# Substitutions at the interface of a minibinder and an LprI-like protein

The target was the lysozyme inhibitor LprI-like N-terminal domain-containing protein from Limnobacter.

Target sequence: MQLPIWFQLPCCSLHLTLNFASKHIRKILIALLLCIANSAFAQAPTAHPIDTWLQQTLEKDYTTMGMRAAMNTAREKWDQEMNQIYTRLMSRLNKEQRVSLKEAQRAWLKFRDAEGKVISKIIASKEGTMWQVTATNEGMELVRARALQLKEYEDALGE

Starting minibinder: GIEEELDRIFRQLMRGSRPDEFKAAIASAAALLLRMEESGEASDEEIQRAFFLGFSGVDLLLVAASGSPSAPSSIRKRKFEARAEWDELRQ

Here is the predicted structure of the unmutated complex.
Amino acid sequence: MQLPIWFQLPCCSLHLTLNFASKHIRKILIALLLCIANSAFAQAPTAHPIDTWLQQTLEKDYTTMGMRAAMNTAREKWDQEMNQIYTRLMSRLNKEQRVSLKEAQRAWLKFRDAEGKVISKIIASKEGTMWQVTATNEGMELVRARALQLKEYEDALGE
Amino acid sequence: GIEEELDRIFRQLMRGSRPDEFKAAIASAAALLLRMEESGEASDEEIQRAFFLGFSGVDLLLVAASGSPSAPSSIRKRKFEARAEWDELRQ
């Protein structure tokens, strides 16, 4: 994700801007932050337990190894969640629906494996420990996204 | 000091997940900026870092307030990006 456009200014240009009219501009920016901090934004929906668990686990261990371990565990939890939803779906679907979902799940497993190679060759190959964290997160996100997609199918049946 | 306050606010951002938590971090950054303006003793780099924390909080708040099912994933990714940039700003 890109930083907001005002963070993309060159260092020299930003420094000159802050110095030249800095007190007035800084006061305006501080007032903006305060207005935003006092705004009435809606609360987000309740987070999924796995998302809550991962958030809490990452807060306890900020090391690169700790973050990657937490994400791998979250990926396993999402894998279990995905399989549980899949099993519930298969028990509720008719024969034609079960054939279609089984075919889709097999195709997704092949996609997951292929995408894992892309992540390894493009993201995990970069120098720097945070690229390794990013790659691990992307692997977890693949499984999370599929689990949530299957949940949407299950919710549609419950209607 | 200022460095300790900056690190505390950064950790506050990284621990947050809900709109109220990000709003609190934005307010903390704004309060620090007000103190910096009153004292006149902060370096340009300290001021830049404090604004970075404030507007990173805004970015996270807007994602969190969206209500999207993708918001937890987006927040996590933006936190990783913010940490990478924060580490560079502290150099």
């Amino acid at each position: 994700m890109q930083l907001p456009i005002w963070f993309q200014l060159p260092c020299c240009s930003l420094h000159l801007t802050l110095n030249f009219a800095s007190k007035h501009i800084r006061k305006i920016l501080i007032a903006l932050l305060l207005c935003i901090a006092n705004s009435a934004f809606a609360q987000a929906p309740t987070a999924h337990p796995i998302d809550t668990w991962l958030q809490q686990t990452l807060e306890k261990d900020y090391t690169t190894m700790g973050m990657r371990a937490a994400m791998n565990t979250a990926r396993e939890k999402w894998d279990q969640e995905m399989n549980q939803i899949y099993t519930r779906l298969m028990s509720r679907l008719n024969k034609e629906q079960r054939v279609s979902l089984k075919e889709a799940q097999r195709a997704w497993l092949k996609f997951r494996d292929a995408e894992g190679k892309v992540i390894s060759k493009i993201i995990a190959s970069k120098e720097g420990t945070m690229w390794q964290v990013t790659a691990t997160n992307e692997g977890m996100e693949l499984v999370r996204a599929r689990a949530l997609q299957l949940k949407e199918y299950e919710d549609a049946l419950g209607e | 000091g200022i460095e300790e306050e900056l690190d505390r606010i950064f950790r506050q951002l990284m621990r947050g997940s809900r709109p109220d938590e990000f709003k609190a971090a934005i307010a903390s950054a704004a309060a620090l900026l007000l103190r910096m303006e009153e004292s006149g003793e902060a370096s340009d780099e300290e001021i830049q870092r404090a604004f970075f924390l404030g507007f990173s909080g805004v970015d996270l708040l807007l994602v969190a307030a969206s209500g999207s099912p993708s918001a937890p994933s987006s927040i996590r990714k933006r936190k990783f990006e913010a940490r990478a940039e924060w580490d560079e700003l502290r150099q």

All structures and binding effects described here were predicted by computation, and none was measured in an experiment.

## Nonpolar contacts and their surroundings

F80->I, in binder helix 4, appeared beneficial to predicted binding. The phenylalanine had rested against target M71, V133 and N137; isoleucine kept these neighbors and also reached T134. Binder R76 and A84 gained contacts with target N137 and M130, respectively, while binder D20 lost its hydrogen bond to target Q43. The smaller, branched side chain may have let the helix settle more snugly. This became the best design so far.

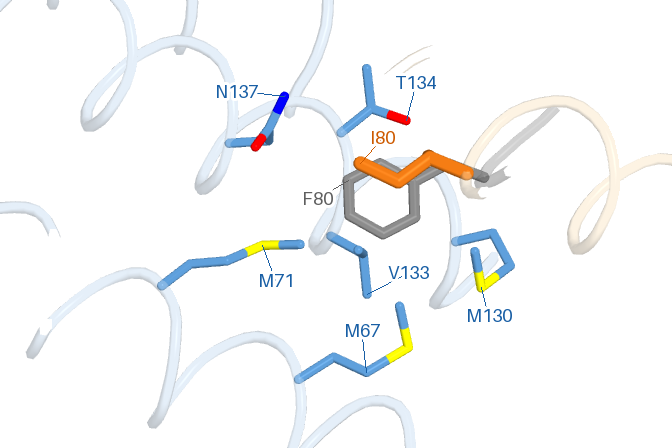
F80->I near target M71, V133, T134 and N137, with the old side chain gray, the new one orange and target residues blue. Here and below, any dashes link polar atoms that lie close in one sampled model; a bond that most other predictions lack is treated as absent in the text.

According to the structural model, L33->F + V58->I decreased binding to the target. Both side chains reached further: F33 in binder helix 2 added target R26, and I58 in helix 3 added target L33. However, binder F51 lost target I30, and binder F55 lost target L33. The new shapes may have disturbed existing aromatic packing, and the pair was dropped.

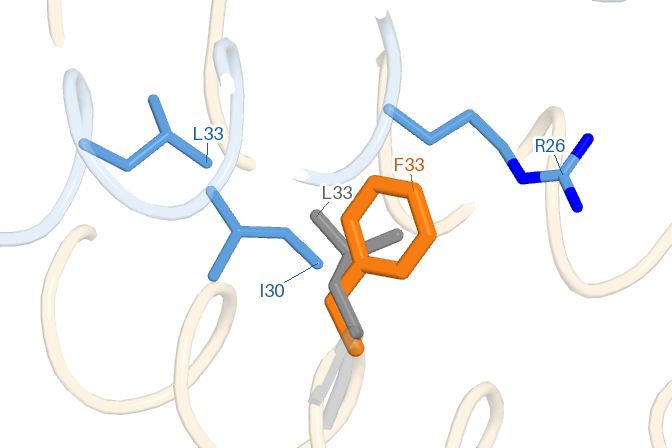
Binder L33->F beside target R26, I30 and L33.

In the I47->K + A65->S variant, predicted recognition of the target was about equal to that of the best design so far. In binder helix 3, S65 still lay against target F41, while K47 brought a positive charge near target R26. A new hydrogen bond from binder K79 to target Q55 may have offset any repulsion. Neither substitution was kept.

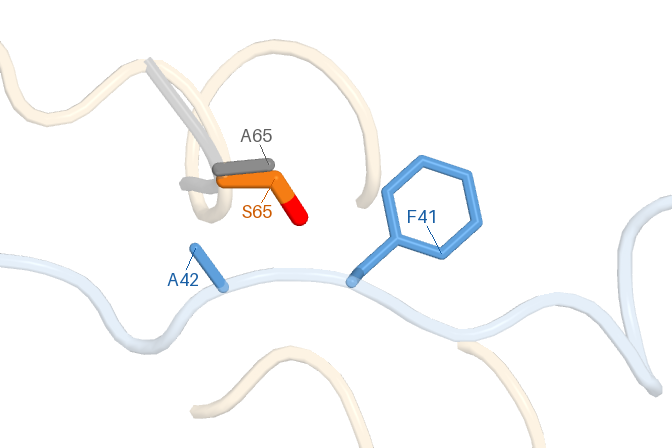
A65->S beside target F41 and A42.

With Q48->A + E81->R in place, computed binding stayed level. In helix 3, alanine exchanged the glutamine's glancing contacts for packing against target H15. Binder position 81, in helix 4, went from having no steady partner to grazing target L9. Both sites seemed peripheral in this design, and the pair was set aside.

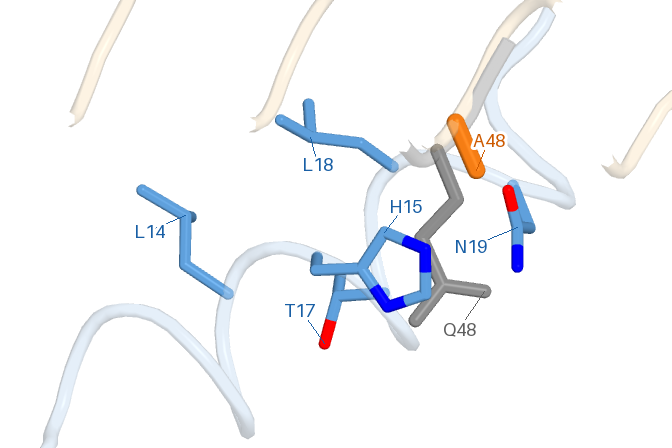
Q48->A near target L14, H15, T17 and L18.

## The target's loop and acidic patch

K23->R + P72->S appeared inconsequential for predicted binding. In binder helix 2, R23 preserved the lysine's hydrogen bond to the target S39 backbone, added one to the A37 backbone and touched F41. In helix 4, serine replaced proline's packing against target D51 with a hydrogen bond. Such bonds compete with water, which may explain the lack of gain. The pair was not retained.

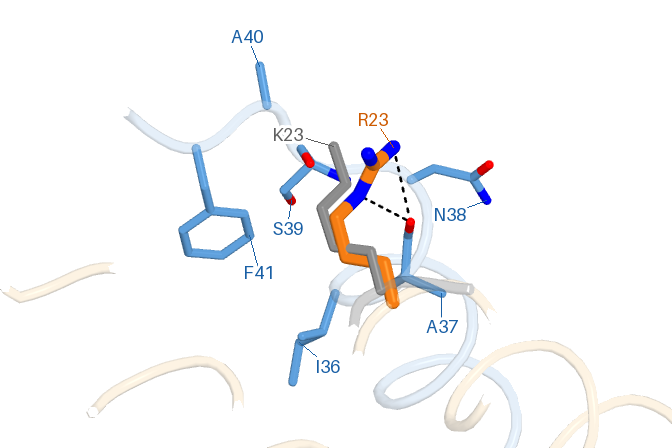
K23->R beside target A37, S39 and F41.

According to the model, L33->M + K77->R increased binding. Binder M33 kept target I30 and also reached target L33, as a flexible nonpolar chain might on a hydrophobic surface. In helix 4, binder R77 stayed against target E141 and formed a salt bridge with E138 that lysine had lacked. Binder K79 also gained a hydrogen bond to target Q55. Either substitution could have been responsible, and both were carried forward.

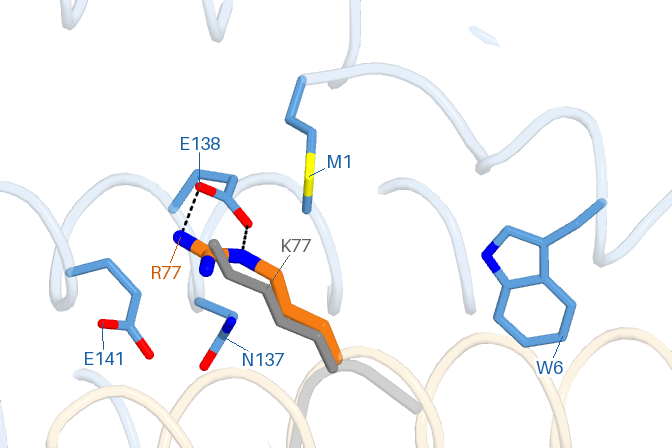
K77->R near target N137, E138 and E141.

In the K23->S variant, modelled recognition roughly matched that of the best design so far. Serine still touched target A37 but gave up the hydrogen bond to the S39 backbone. Like the arginine variant, this suggested that backbone hydrogen bonds from this position mattered little. Lysine stayed.

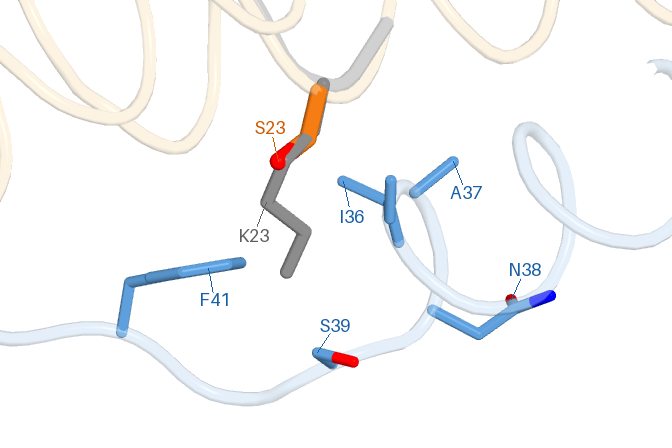
K23->S beside target A37, N38 and S39.

## Contacts along binder helices 2, 3 and 4

With F51->R in place, predicted binding fell. This helix 3 phenylalanine had nestled among target L18, R26, L29 and I30, whereas arginine left them for F20. A positive charge probably suited neither the nonpolar side chains nor target R26, and phenylalanine was retained.

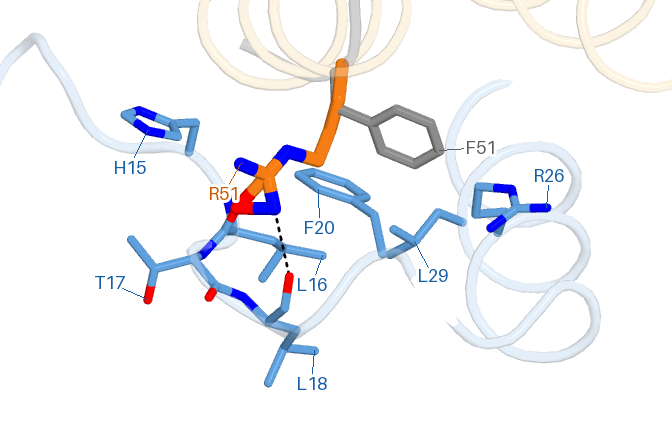
F51->R among target L18, F20, R26 and L29.

D59->S + L62->F appeared to make little difference to computed binding. In helix 3, serine gave up a faint contact with target W6, while phenylalanine leaned on target F41, which leucine had only brushed. Binder P19 also gained target Q43. The added packing brought no evident benefit, and the variant was left behind.

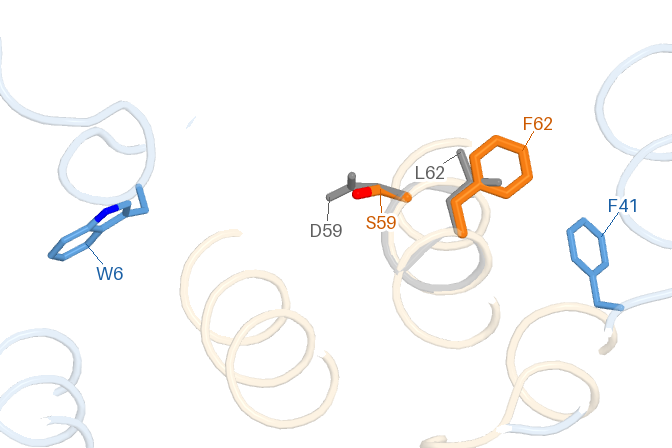
L62->F and D59->S with target F41 and W6.

According to the structural model, P19->L + K23->M greatly decreased binding. Both helix 2 residues gained packing: leucine against target F41, A42 and Q43, and methionine against A37, N38 and S39. The hydrogen bond to S39 disappeared, but K23->S had tolerated that loss. Further away, binder R76 lost its salt bridge with target D51, so the pair may have shifted how the binder sat. It was discarded.

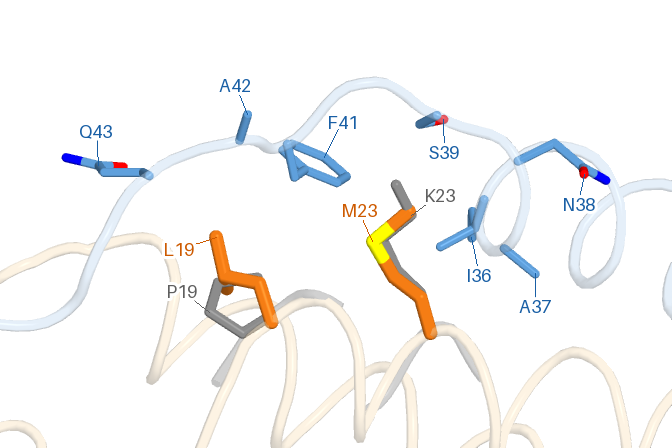
K23->M and P19->L along target A37, N38, S39, F41, A42 and Q43.

In the M14->V + R76->S variant, predicted recognition was far poorer than in the best design so far. The binder could not be placed reliably, leaving the new contacts unknown. Binder M14, in helix 1, had only grazed target Q55. Binder R76, in helix 4, had formed salt bridges with target D51 and E141, hydrogen-bonded to N137 and lain against L54 and M140. Losing that network was the likelier cause, though it was not tested alone. Neither substitution was kept.

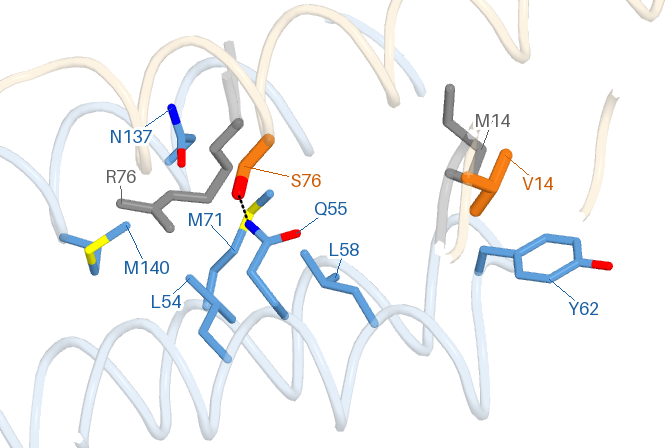
R76->S and M14->V with target L54, Q55, N137 and M140.

With A65->G in place, computed binding fell sharply. The alanine's methyl group had rested on target F41, whereas glycine only skimmed F41 and Q43. The salt bridge between binder R76 and target D51 was again lost. Glycine also tends to destabilize helices, so looser packing and a looser helix 3 may both have contributed. Alanine stayed.

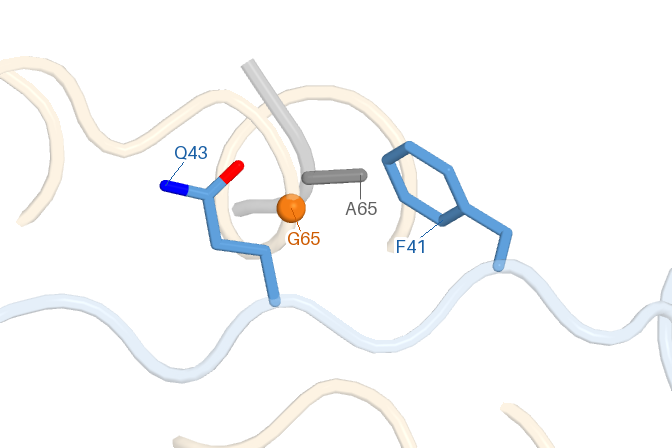
A65->G beside target F41 and Q43.

## The binder loop after helix 1

S17->Q + R18->Q appeared beneficial to modelled binding. The serine had scarcely reached target Q55, and the arginine had lacked a steady partner. Now binder Q17 hydrogen-bonded to target Q55, and binder Q18 to the backbone of target A44. Binder P19 and Q48 also gained contacts with target F41 and N19, respectively. Glutamine's reach and neutral amide plausibly suited these polar partners. The variant became the best design so far.

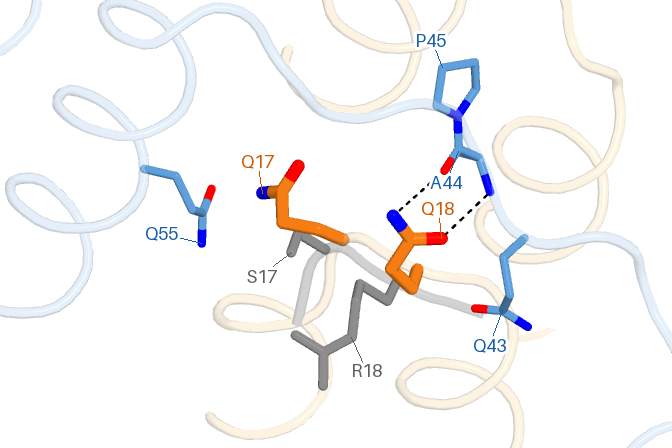
S17->Q and R18->Q with target Q43, A44, P45 and Q55.

According to the model, Q18->A + R83->Q strongly decreased binding. Alanine lost the loop's hold on target A44. In helix 4, glutamine stayed against target M130 but lacked the arginine's hydrogen bond to the Y62 backbone. Binder P19 and K23 also lost target F41, although some packing formed elsewhere. Either missing hydrogen bond could have mattered, and the pair was rejected.

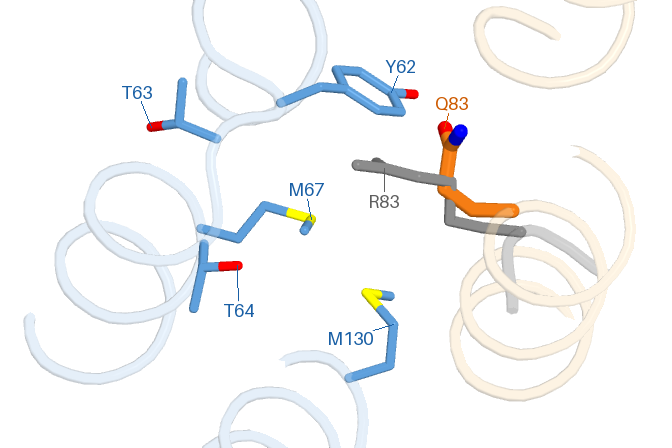
R83->Q near target Y62 and M130.

## The target's helical faces

In the A30->F + F51->H variant, predicted recognition was poorer than in the best design so far. In helix 2, binder F30 met target I30 instead of L34. Binder H51 held on to target L18 but lost R26, L29 and I30, and binder I26 and M33 both lost target L33. Extra bulk at one site and a more polar ring at the other probably unsettled the nonpolar face. Neither was carried forward.

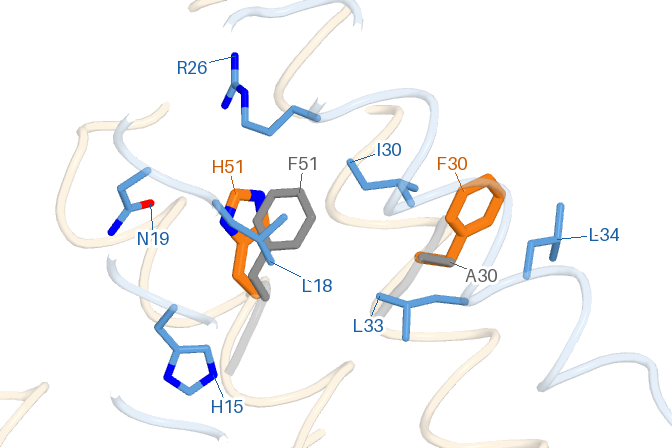
F51->H and A30->F with target L18, R26, I30 and L34.

With R76->F + E81->R in place, computed binding fell steeply. Phenylalanine touched target L54 and L58 but could not replace the salt bridges to D51 and E141. Binder R81 merely brushed target Q8 and L9. Since E81->R had earlier been part of a neutral pair, losing binder R76 was the more plausible cause. The variant was dropped.

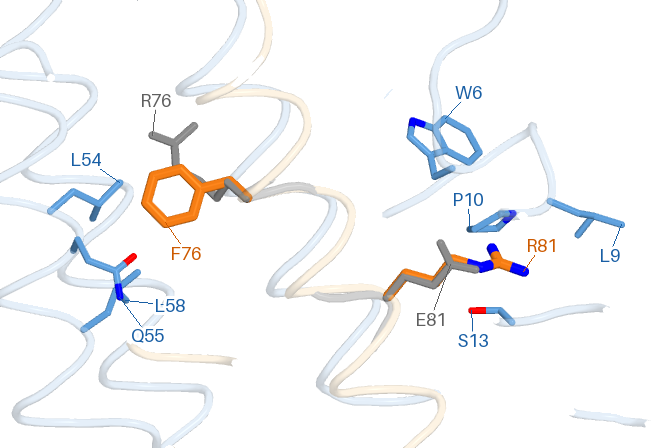
R76->F and E81->R with target L9, L54 and L58.

A30->Y appeared detrimental to predicted binding. Tyrosine kept target L34 and added I30, but binder L34 lost its own contact with target I30. Binder K23 and Q48 also parted from target A37 and N19, respectively. As may have happened with phenylalanine, the large ring seemed to crowd a closely fitting interface. Alanine was retained.

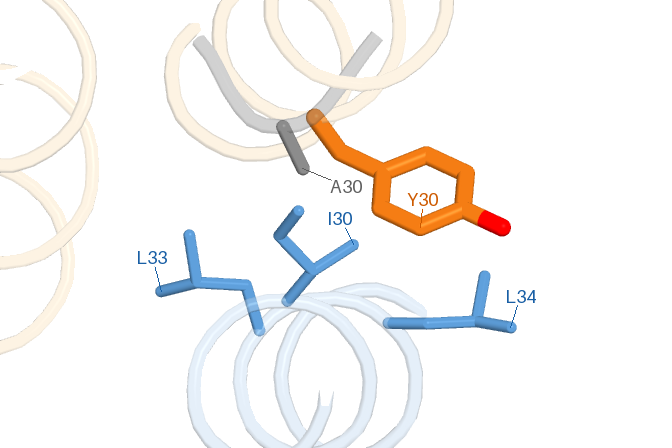
Binder A30->Y against target I30, L33 and L34.

According to the structural model, F55->R + I80->F greatly decreased binding. In helix 3, binder F55 had lain against target L29 and L33, whereas arginine made only faint contacts. Binder F80 kept the isoleucine's partners and added target M130, while binder Q18, P19 and M33 lost packing. The charge probably fitted the leucine surface poorly, but the earlier preference for isoleucine at binder position 80 suggested that both substitutions could have contributed. Neither was kept.

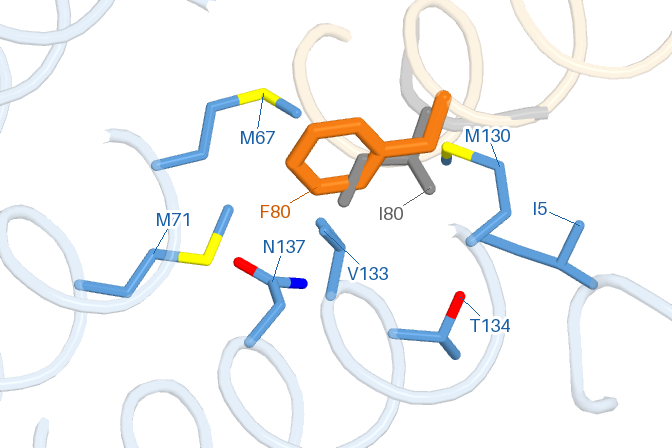
I80->F among target M71, M130, V133 and N137.

## The whole interface

The best design overall carried S17->Q + R18->Q + L33->M + K77->R + F80->I. It was predicted to bind far better than the starting design, with a confidently modelled interface.

Final sequence: GIEEELDRIFRQLMRGQQPDEFKAAIASAAALMLRMEESGEASDEEIQRAFFLGFSGVDLLLVAASGSPSAPSSIRRRKIEARAEWDELRQ

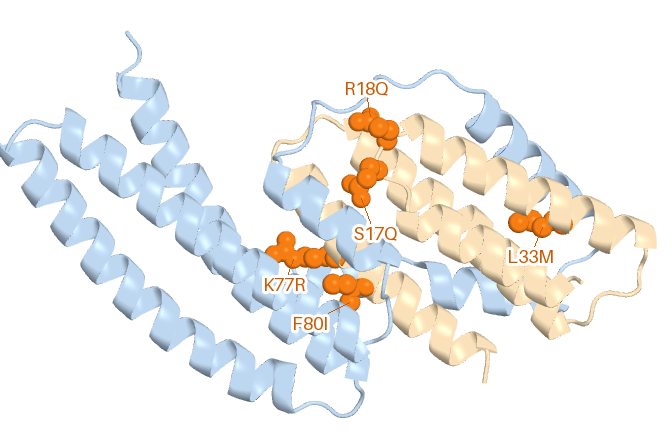
The final complex, with the target pale blue, the binder pale orange and side chains that differ from the start as orange spheres.

The predictions favored a nonpolar binder face against target L29, I30, L33 and L34, with phenylalanines at binder positions 51 and 55 and a small alanine at 30. They also favored binder A65 against target F41, and binder I80 against target M71 and V133. The target's acidic residues appeared to call for arginine, above all at binder position 76, between target D51 and E141. Binder M33 with R77, and Q17 with Q18, were favored as pairs, and the backbone hydrogen bond made by binder R83 may also have helped.

The predictions argued against positive charge on the leucine-rich face, aromatic rings at binder position 30, glycine at 65 and variants that removed R76. Added contacts alone were a poor guide: the favored variants gained theirs while preserving the existing aromatic packing and salt bridges.